A minibinder for a bacterial glutaredoxin

A tyrosine on a helix of this bacterial glutaredoxin lies against two helices of a 71-residue minibinder at once. Around it are a second tyrosine, two phenylalanines and several aliphatic side chains, making a largely hydrophobic site. All structures and binding effects described here are computed predictions, not experimental measurements.

Target sequence: MSVRIMINKPILYTFPGNKYCQILEKYIKERNLDIEIISIYNIYCSNLEKDEVKEIFKKIGTETLPILKFNNKYYSEFNEIERILSKIDN

Starting binder sequence: DEDIDYAMAKILVEVHEDDPELKPLIRELRALIRELEEAKRRGASEDEIREIRRKIAELVLKMIAIIRARQ

Here is the predicted structure of the unmutated complex.
């Protein structure tokens, strides 16, 4: 029942071993933020026909991971992502 | 957007270019990327382009499997 309330949660797109991704994942875990963490390699191996997946791959071609999806917008600058996570924490 | 295999291939060669285990595969993948780009430039048939894309997808999945096995 409680999971039903958080039906549109933010998503952090990552890849394994990346230092900045590890920092954000640790922050999310320590603060118990309801944010989904998805590896780009898992996205590639899944169904790639969805518009959301195509949009992520467009951004990765010009920007680096991690990328945060929040309120239907994508954020790729680390300091900006940190600020957004701090606001979600409150 | 229309070629997700190509997009992933370009990411893999850039991100992992200094990885000694992947180096032979990266070299092969760069050659396939260049082959695809040249085929598109000269207006190659859909069959030729599709076959190059198939090779790219196969190699990309092989590289991802290696990367995931190492954690």
């Amino acid at each position: 029942m409680s999971v039903r309330i958080m039906i549109n949660k933010p998503i952090l797109y990552t890849f394994p071993g990346n230092k900045y991704c590890q920092i954000l994942e640790k922050y999310i875990k320590e603060r118990n933020l309801d944010i989904e963490i998805i590896s780009i390699y898992n996205i590639y191996c899944s169904n790639l026909e969805k518009d959301e997946v195509k949009e992520i791959f467009k951004k990765i071609g010009t920007e680096t991971l991690p990328i945060l999806k929040f309120n239907n917008k994508y954020y790729s600058e680390f300091n900006e992502i940190e600020r957004i996570l701090s606001k979600i924490d409150n | 957007d229309e070629d997700i295999d190509y997009a992933m291939a370009k990411i893999l060669v850039e991100v992992h270019e200094d990885d000694p285990e992947l180096k032979p595969l990266i070299r092969e993948l760069r050659a396939l990327i260049r082959e695809l780009e040249e085929a598109k430039r000269r207006g190659a048939s859909e069959d030729e382009i599709r076959e190059i894309r198939r090779k790219i997808a196969e190699l990309v999945l092989k590289m991802i499997a290696i990367i995931r096995a190492r954690q």

That tyrosine is the target's Y44, and its neighbor is Y41. From the binder's first helix, I4 and M8 lie against target Y44 and F57, while D5 and H16 hydrogen-bond to target Y44 and Y41 respectively. The binder's third helix also meets both rings. Substitutions are always in the binder, and each mutant is made from and compared with the working design, the best one so far.

Is weaker binding predicted for D to Q at position 1, A to I at position 57 and I to W at position 64? Yes, much weaker binding is expected. Binder D1 has no settled partner and A57 only grazes target Y44, but I64, on the third helix, nestles among target Y41, Y44 and C45. The mutant cannot be placed reliably on the target. Tryptophan may crowd that spot, though its effect cannot be separated from the others.

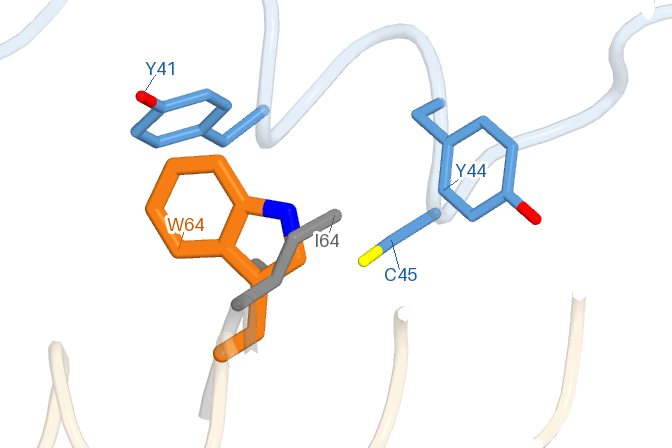
I to W at position 64, overlaid on the earlier pose, with the old side chain gray, the new one orange and target Y41, Y44 and C45 blue. The close-ups each come from a single predicted structure, whose polar contacts are dashed; the discussion ignores those that don't recur across predictions.

Does L to K at position 12 improve binding? No, it is predicted to bind worse. The leucine, on the first helix, rests against target Y41, and no dependable bound arrangement emerges with lysine. A plausible cost is partly burying a charge where a hydrocarbon covered the ring.

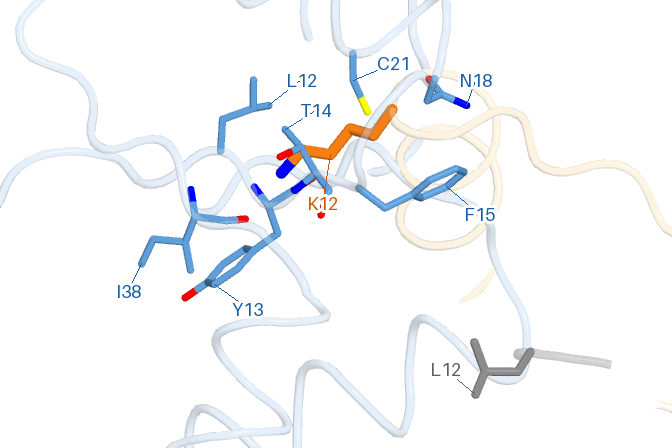
L to K at binder position 12, overlaid on the earlier pose, with target residues including Y13, T14, F15 and N18.

Do D to I at position 5, I to L at position 11 and I to F at position 67 loosen the binder's hold? Yes, the modelled hold is greatly reduced. Beforehand, binder D5 hydrogen-bonds to target Y44, I11 meets target I60, and I67 meets target Y41. Isoleucine cannot keep that hydrogen bond, but the mutant's placement is uncertain and any of the substitutions could contribute.

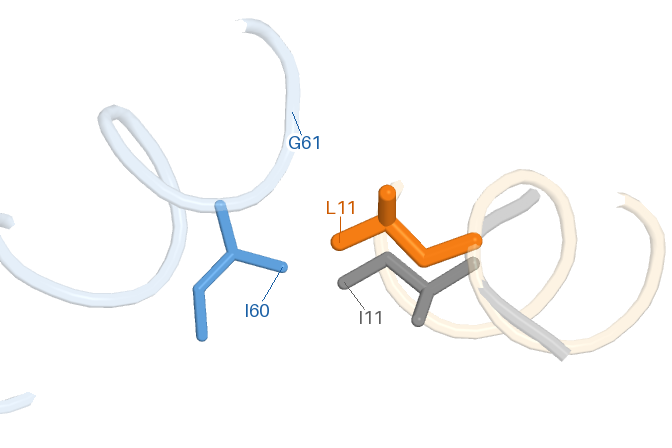
I to L at position 11, overlaid on the earlier pose, with target I60 and G61.

Should D to Q at position 5 be expected to weaken binding? Yes, a large loss is predicted. The aspartate hydrogen-bonds to target Y44, whereas the glutamine mutant yields no trustworthy complex. Since glutamine can also form hydrogen bonds, the inference is that aspartate's shorter reach or negative charge matters here.

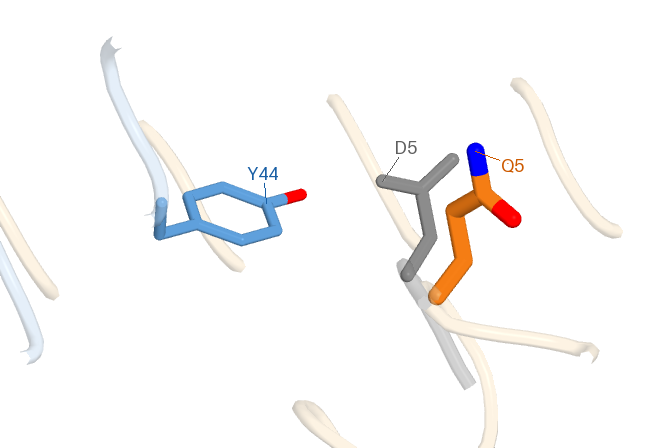
D to Q at position 5, overlaid on the earlier pose, with target Y44.

Is binding better with I to L at position 4 and M to W at position 8? No, computed binding is far worse. Both original side chains touch target Y44 and F57, and the methionine also reaches target I40. The new contacts are unresolved. A rigid indole may not fit where flexible methionine does, although the leucine could share the blame.

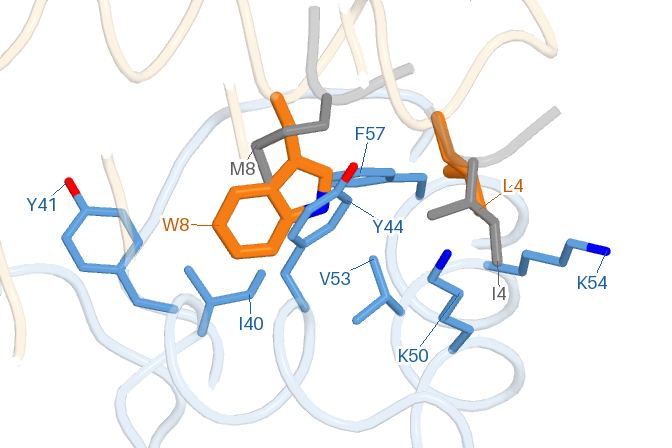
M to W at position 8 and I to L at position 4, with target residues including I40, Y44 and F57.

Does the hold suffer with L to W at position 12 and L to M at position 61? Yes, the predicted hold falls sharply. These leucines cover target Y41 from the first helix and target Y44 from the third. The mutant has no convincing placement, so disturbed packing around the tyrosines is only a possible explanation.

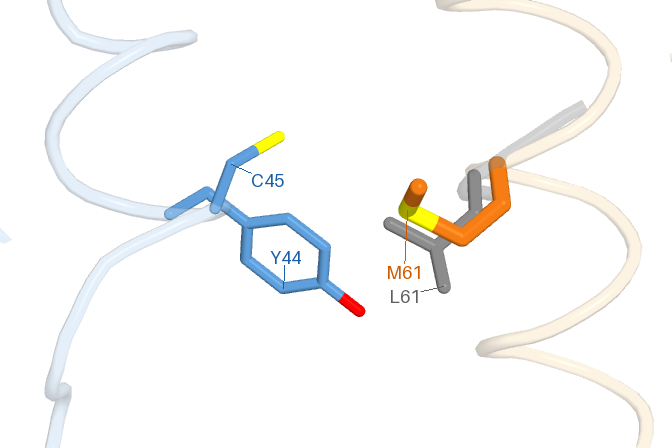
L to M at position 61, overlaid on the earlier pose, with target Y44 and C45.

Is poorer binding to be expected from D to I at position 1, I to T at position 11 and A to I at position 57? Yes, far poorer binding is predicted. Of the original residues, only I11 makes a substantial contact, with target I60. Smaller, more polar threonine may cover that surface less well, but without a reliable complex the cause stays open.

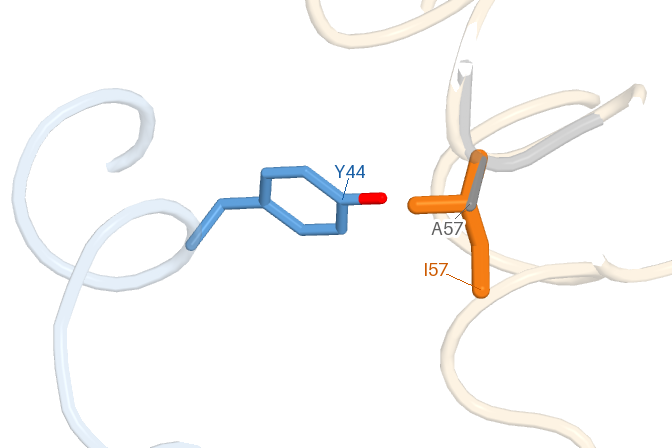
A to I at position 57, overlaid on the earlier pose, with target Y44.

Do A to V at position 7, L to V at position 12 and R to V at position 68 help binding? No, predicted binding stays about the same. Position 7 goes from grazing target F57 to resting against it, and binder L61 gains target C45. Meanwhile position 12 nearly loses target Y41, and position 68 gives up its hydrogen bond to target N42. Gains and losses may cancel, and the starting sequence remains the working design.

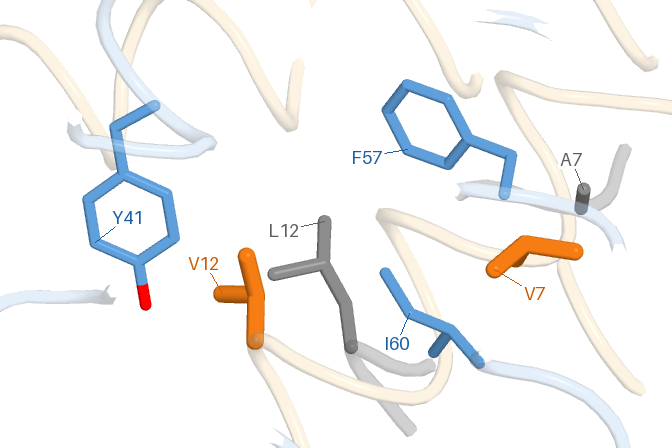
A to V at position 7 and L to V at position 12, with target Y41, F57 and I60.

Is the hold reduced by M to F at position 8, V to N at position 15 and R to K at position 68? Yes, the modelled hold is weaker. Originally, binder M8 lies among target I40, Y44 and F57, V15 meets target F15, and R68 bonds to target N42. Where the mutant sits is unclear. A stiff ring at 8 or a polar amide at 15 could each suit these hydrophobic surfaces poorly.

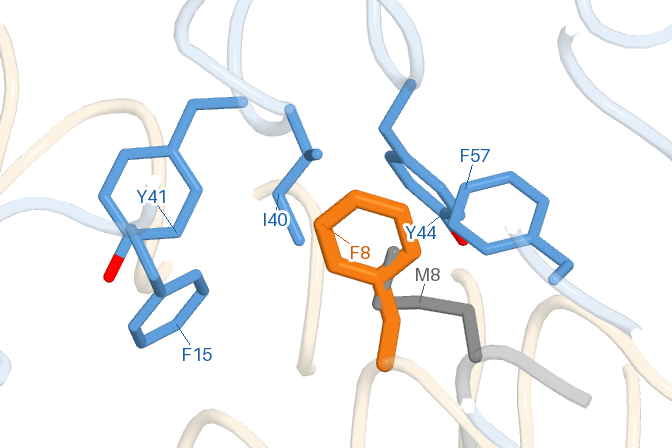
M to F at position 8, with target F15, I40, Y41, Y44 and F57.

Would one expect a loss of binding from A to I at position 7, I to M at position 11 and A to R at position 57? No, better binding is expected. Where alanine only brushed target F57, binder I7 lies against target F57, I60 and G61. Position 11 trades target I60 for F15 and L65. Binder R57 turns a faint touch on target Y44 into close contact and a hydrogen bond, and binder R68 gains target Y41. The longer side chains seem to fill unused space, though none can be credited alone. All three enter the working design.

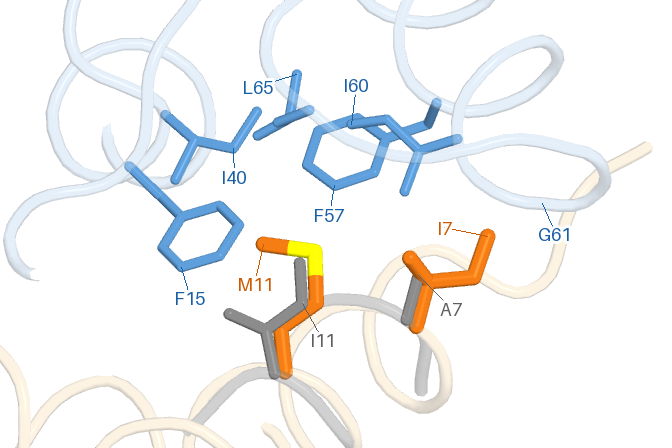
I to M at position 11 and A to I at position 7, with the old binder overlaid on the new pose and target residues including F15, F57, I60 and L65.

Does I to W at position 64, now on its own, strengthen binding? No, it is predicted to bind worse. Tryptophan keeps target Y41 and C45 and reaches P16, but loses isoleucine's contact with Y44. Binder R68 also leaves target Y41, while binder M11 gains target I60. Isoleucine appears better shaped to touch both tyrosines together.

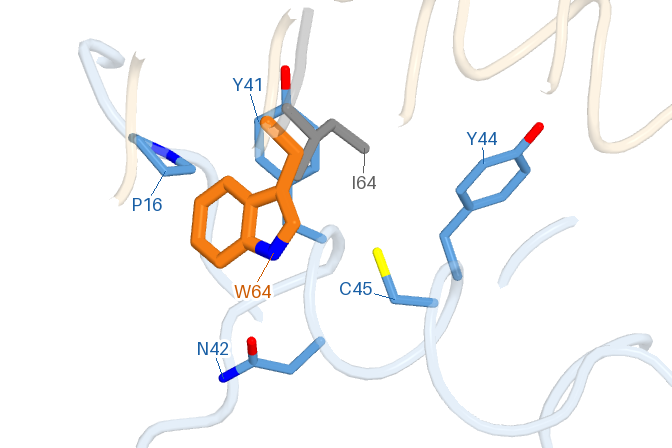
I to W at position 64, with target P16, Y41, N42, Y44 and C45.

Do I to V at position 4 and R to L at position 57 weaken the hold? Yes, the computed hold is reduced. In the working design, I4 touches target Y44, L48 and F57, and the shorter valine drops Y44. Leucine at 57 stays against that tyrosine but cannot hydrogen-bond to it. Both substitutions take something from target Y44, which probably outweighs a new contact between binder M11 and target I60.

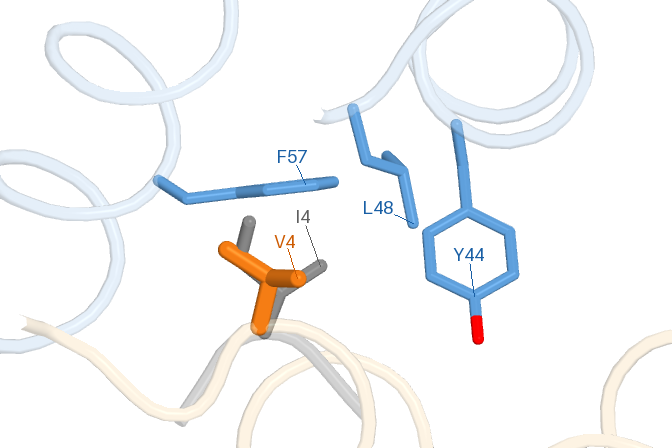
I to V at position 4, with target Y44, L48 and F57.

Is weaker binding to be expected from I to F at position 4, V to I at position 15 and R to F at position 68? Yes, weaker binding is predicted. Position 4 keeps target L48 and F57 but exchanges Y44 for K54. Position 15 still meets target F15, and position 68 retains target Y41 without the bond to N42. Lost coverage of target Y44 is again a possible cause, though it is not isolated.

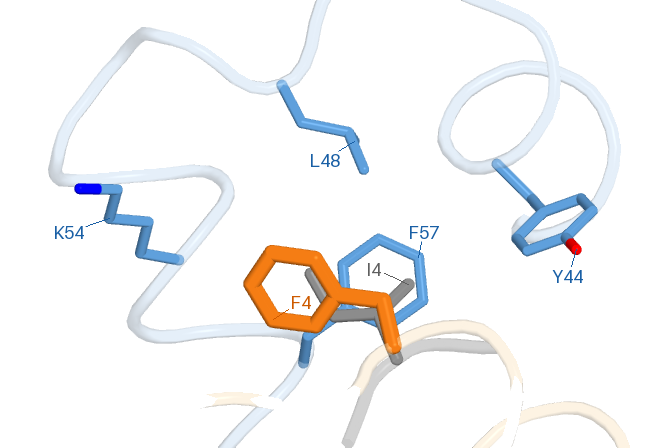
I to F at position 4, with target Y44, L48, K54 and F57.

Does binding improve with V to A at position 60 and R to N at position 68? Yes, predicted binding goes up. On the third helix, alanine still touches target Y44, while asparagine loses arginine's contact with target Y41 and only skims N42, with no hydrogen bond. Elsewhere, binder H16 settles against target Y41 and binder L61 against target C45. Smaller side chains may let the helices seat better, but the contacts do not fully explain the gain. Both substitutions join the working design.

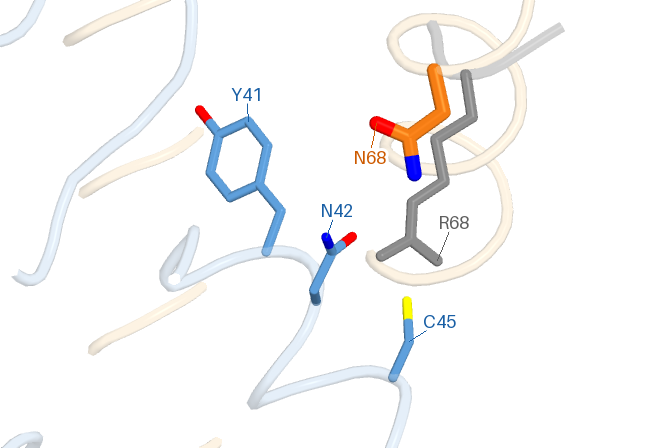
R to N at position 68, with target Y41, N42 and C45.

Does M to Q at position 11 lessen the binder's hold? Yes, the predicted hold is reduced. The methionine now lies against target F15, I40 and L65, whereas glutamine makes only glancing contact with target F15, I60 and L65. The two are similar in length, which suggests that the polar amide is what this hydrophobic patch disfavors.

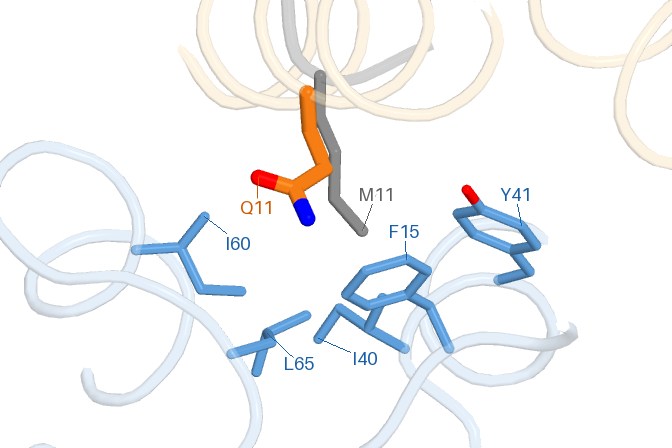
M to Q at position 11, with target F15, I40, Y41, I60 and L65.

Is weaker binding expected from M to E at position 11 and L to P at position 61? Yes, much weaker binding is predicted. Glutamate replaces methionine's close contacts with a light touch on target F15 and I60. Proline keeps target Y44 and C45, but nearby binder I64 loses target Y44. A charge in a greasy patch and a proline distorting the third helix may both contribute.

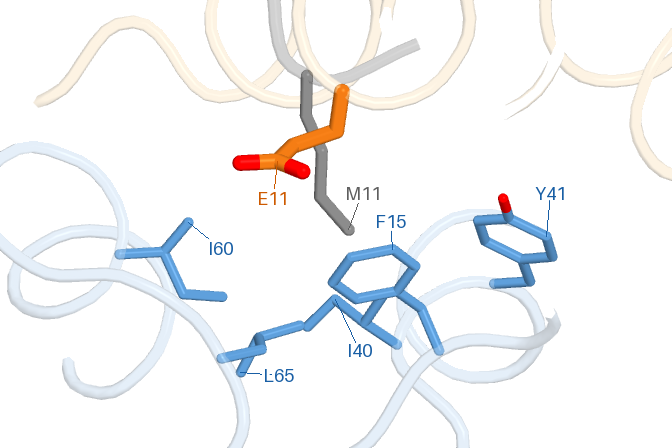
M to E at position 11, with target F15, I40, Y41, I60 and L65.

Does M to W at position 11 make for better binding? Yes, modelled binding improves. Tryptophan keeps target F15 and L65, gives up I40, and adds Y41, I60 and T64, including a hydrogen bond to Y41. Its broad ring and NH group seem to suit a hydrophobic patch edged by a tyrosine. Binder I7 loses target G61 and binder H16 no longer presses against target Y41, apparently a smaller cost. W11 passes into the working design.

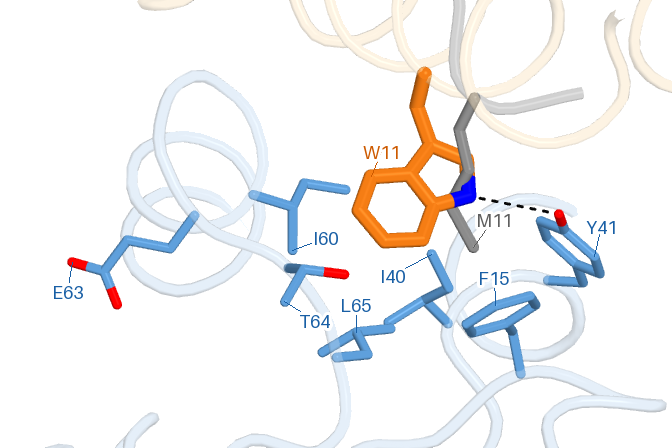
M to W at position 11, with target residues including F15, Y41, I60, T64 and L65.

Is the hold diminished by W to Q at position 11 and E to G at position 17? Yes, the computed hold drops steeply. Glutamine only brushes target F15, I40, I60 and L65, and the hydrogen bond to target Y41 disappears. Position 17, in a loop, has no lasting target contact either way. Losing the indole is the likelier cause, although glycine could also loosen the loop.

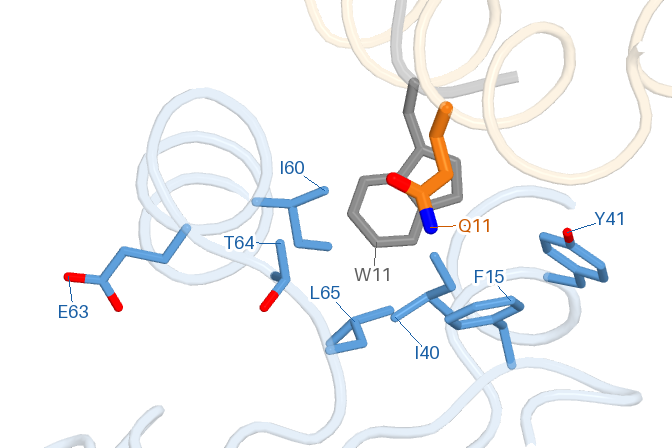
W to Q at position 11, with target residues including F15, I40, Y41, I60 and L65.

The best design of the series is predicted to bind far better than the start, with a confidently modelled interface. It carries A to I at position 7, I to W at position 11, A to R at position 57, V to A at position 60 and R to N at position 68.

Its sequence: DEDIDYIMAKWLVEVHEDDPELKPLIRELRALIRELEEAKRRGASEDEIREIRRKIRELALKMIAIINARQ

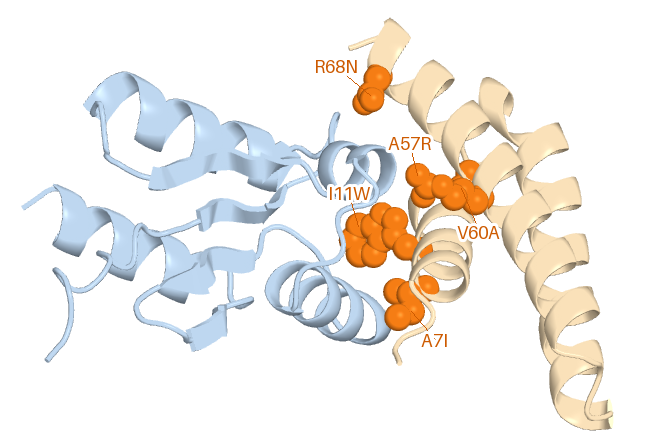
The whole final complex, with the target pale blue, the binder pale orange and the side chains that differ from the start as orange spheres.

The predictions favor a binder that surrounds target Y41 and Y44 and covers the hydrophobic surface beside them. On the first helix, the clearest preferences come from single substitutions: aspartate at 5 to bond with target Y44, tryptophan at 11 to span target F15, Y41, I60 and L65, and leucine over lysine at 12. The favored design also has isoleucines at 4 and 7 and flexible methionine at 8 against target F57, valine at 15 against target F15, and histidine at 16 bonding to target Y41.

On the third helix, the predictions favor isoleucine over tryptophan at 64, where it touches both tyrosines. Arginine at 57 bonding to target Y44, alanine at 60, leucine at 61 and asparagine at 68 are supported only by combined substitutions, and a hydrogen bond to target N42 appears dispensable. The predictions argue against polar or charged side chains at 11, changes that uncover target Y44 and, more tentatively, aromatic rings at 4, 8 or 12 and proline within the third helix.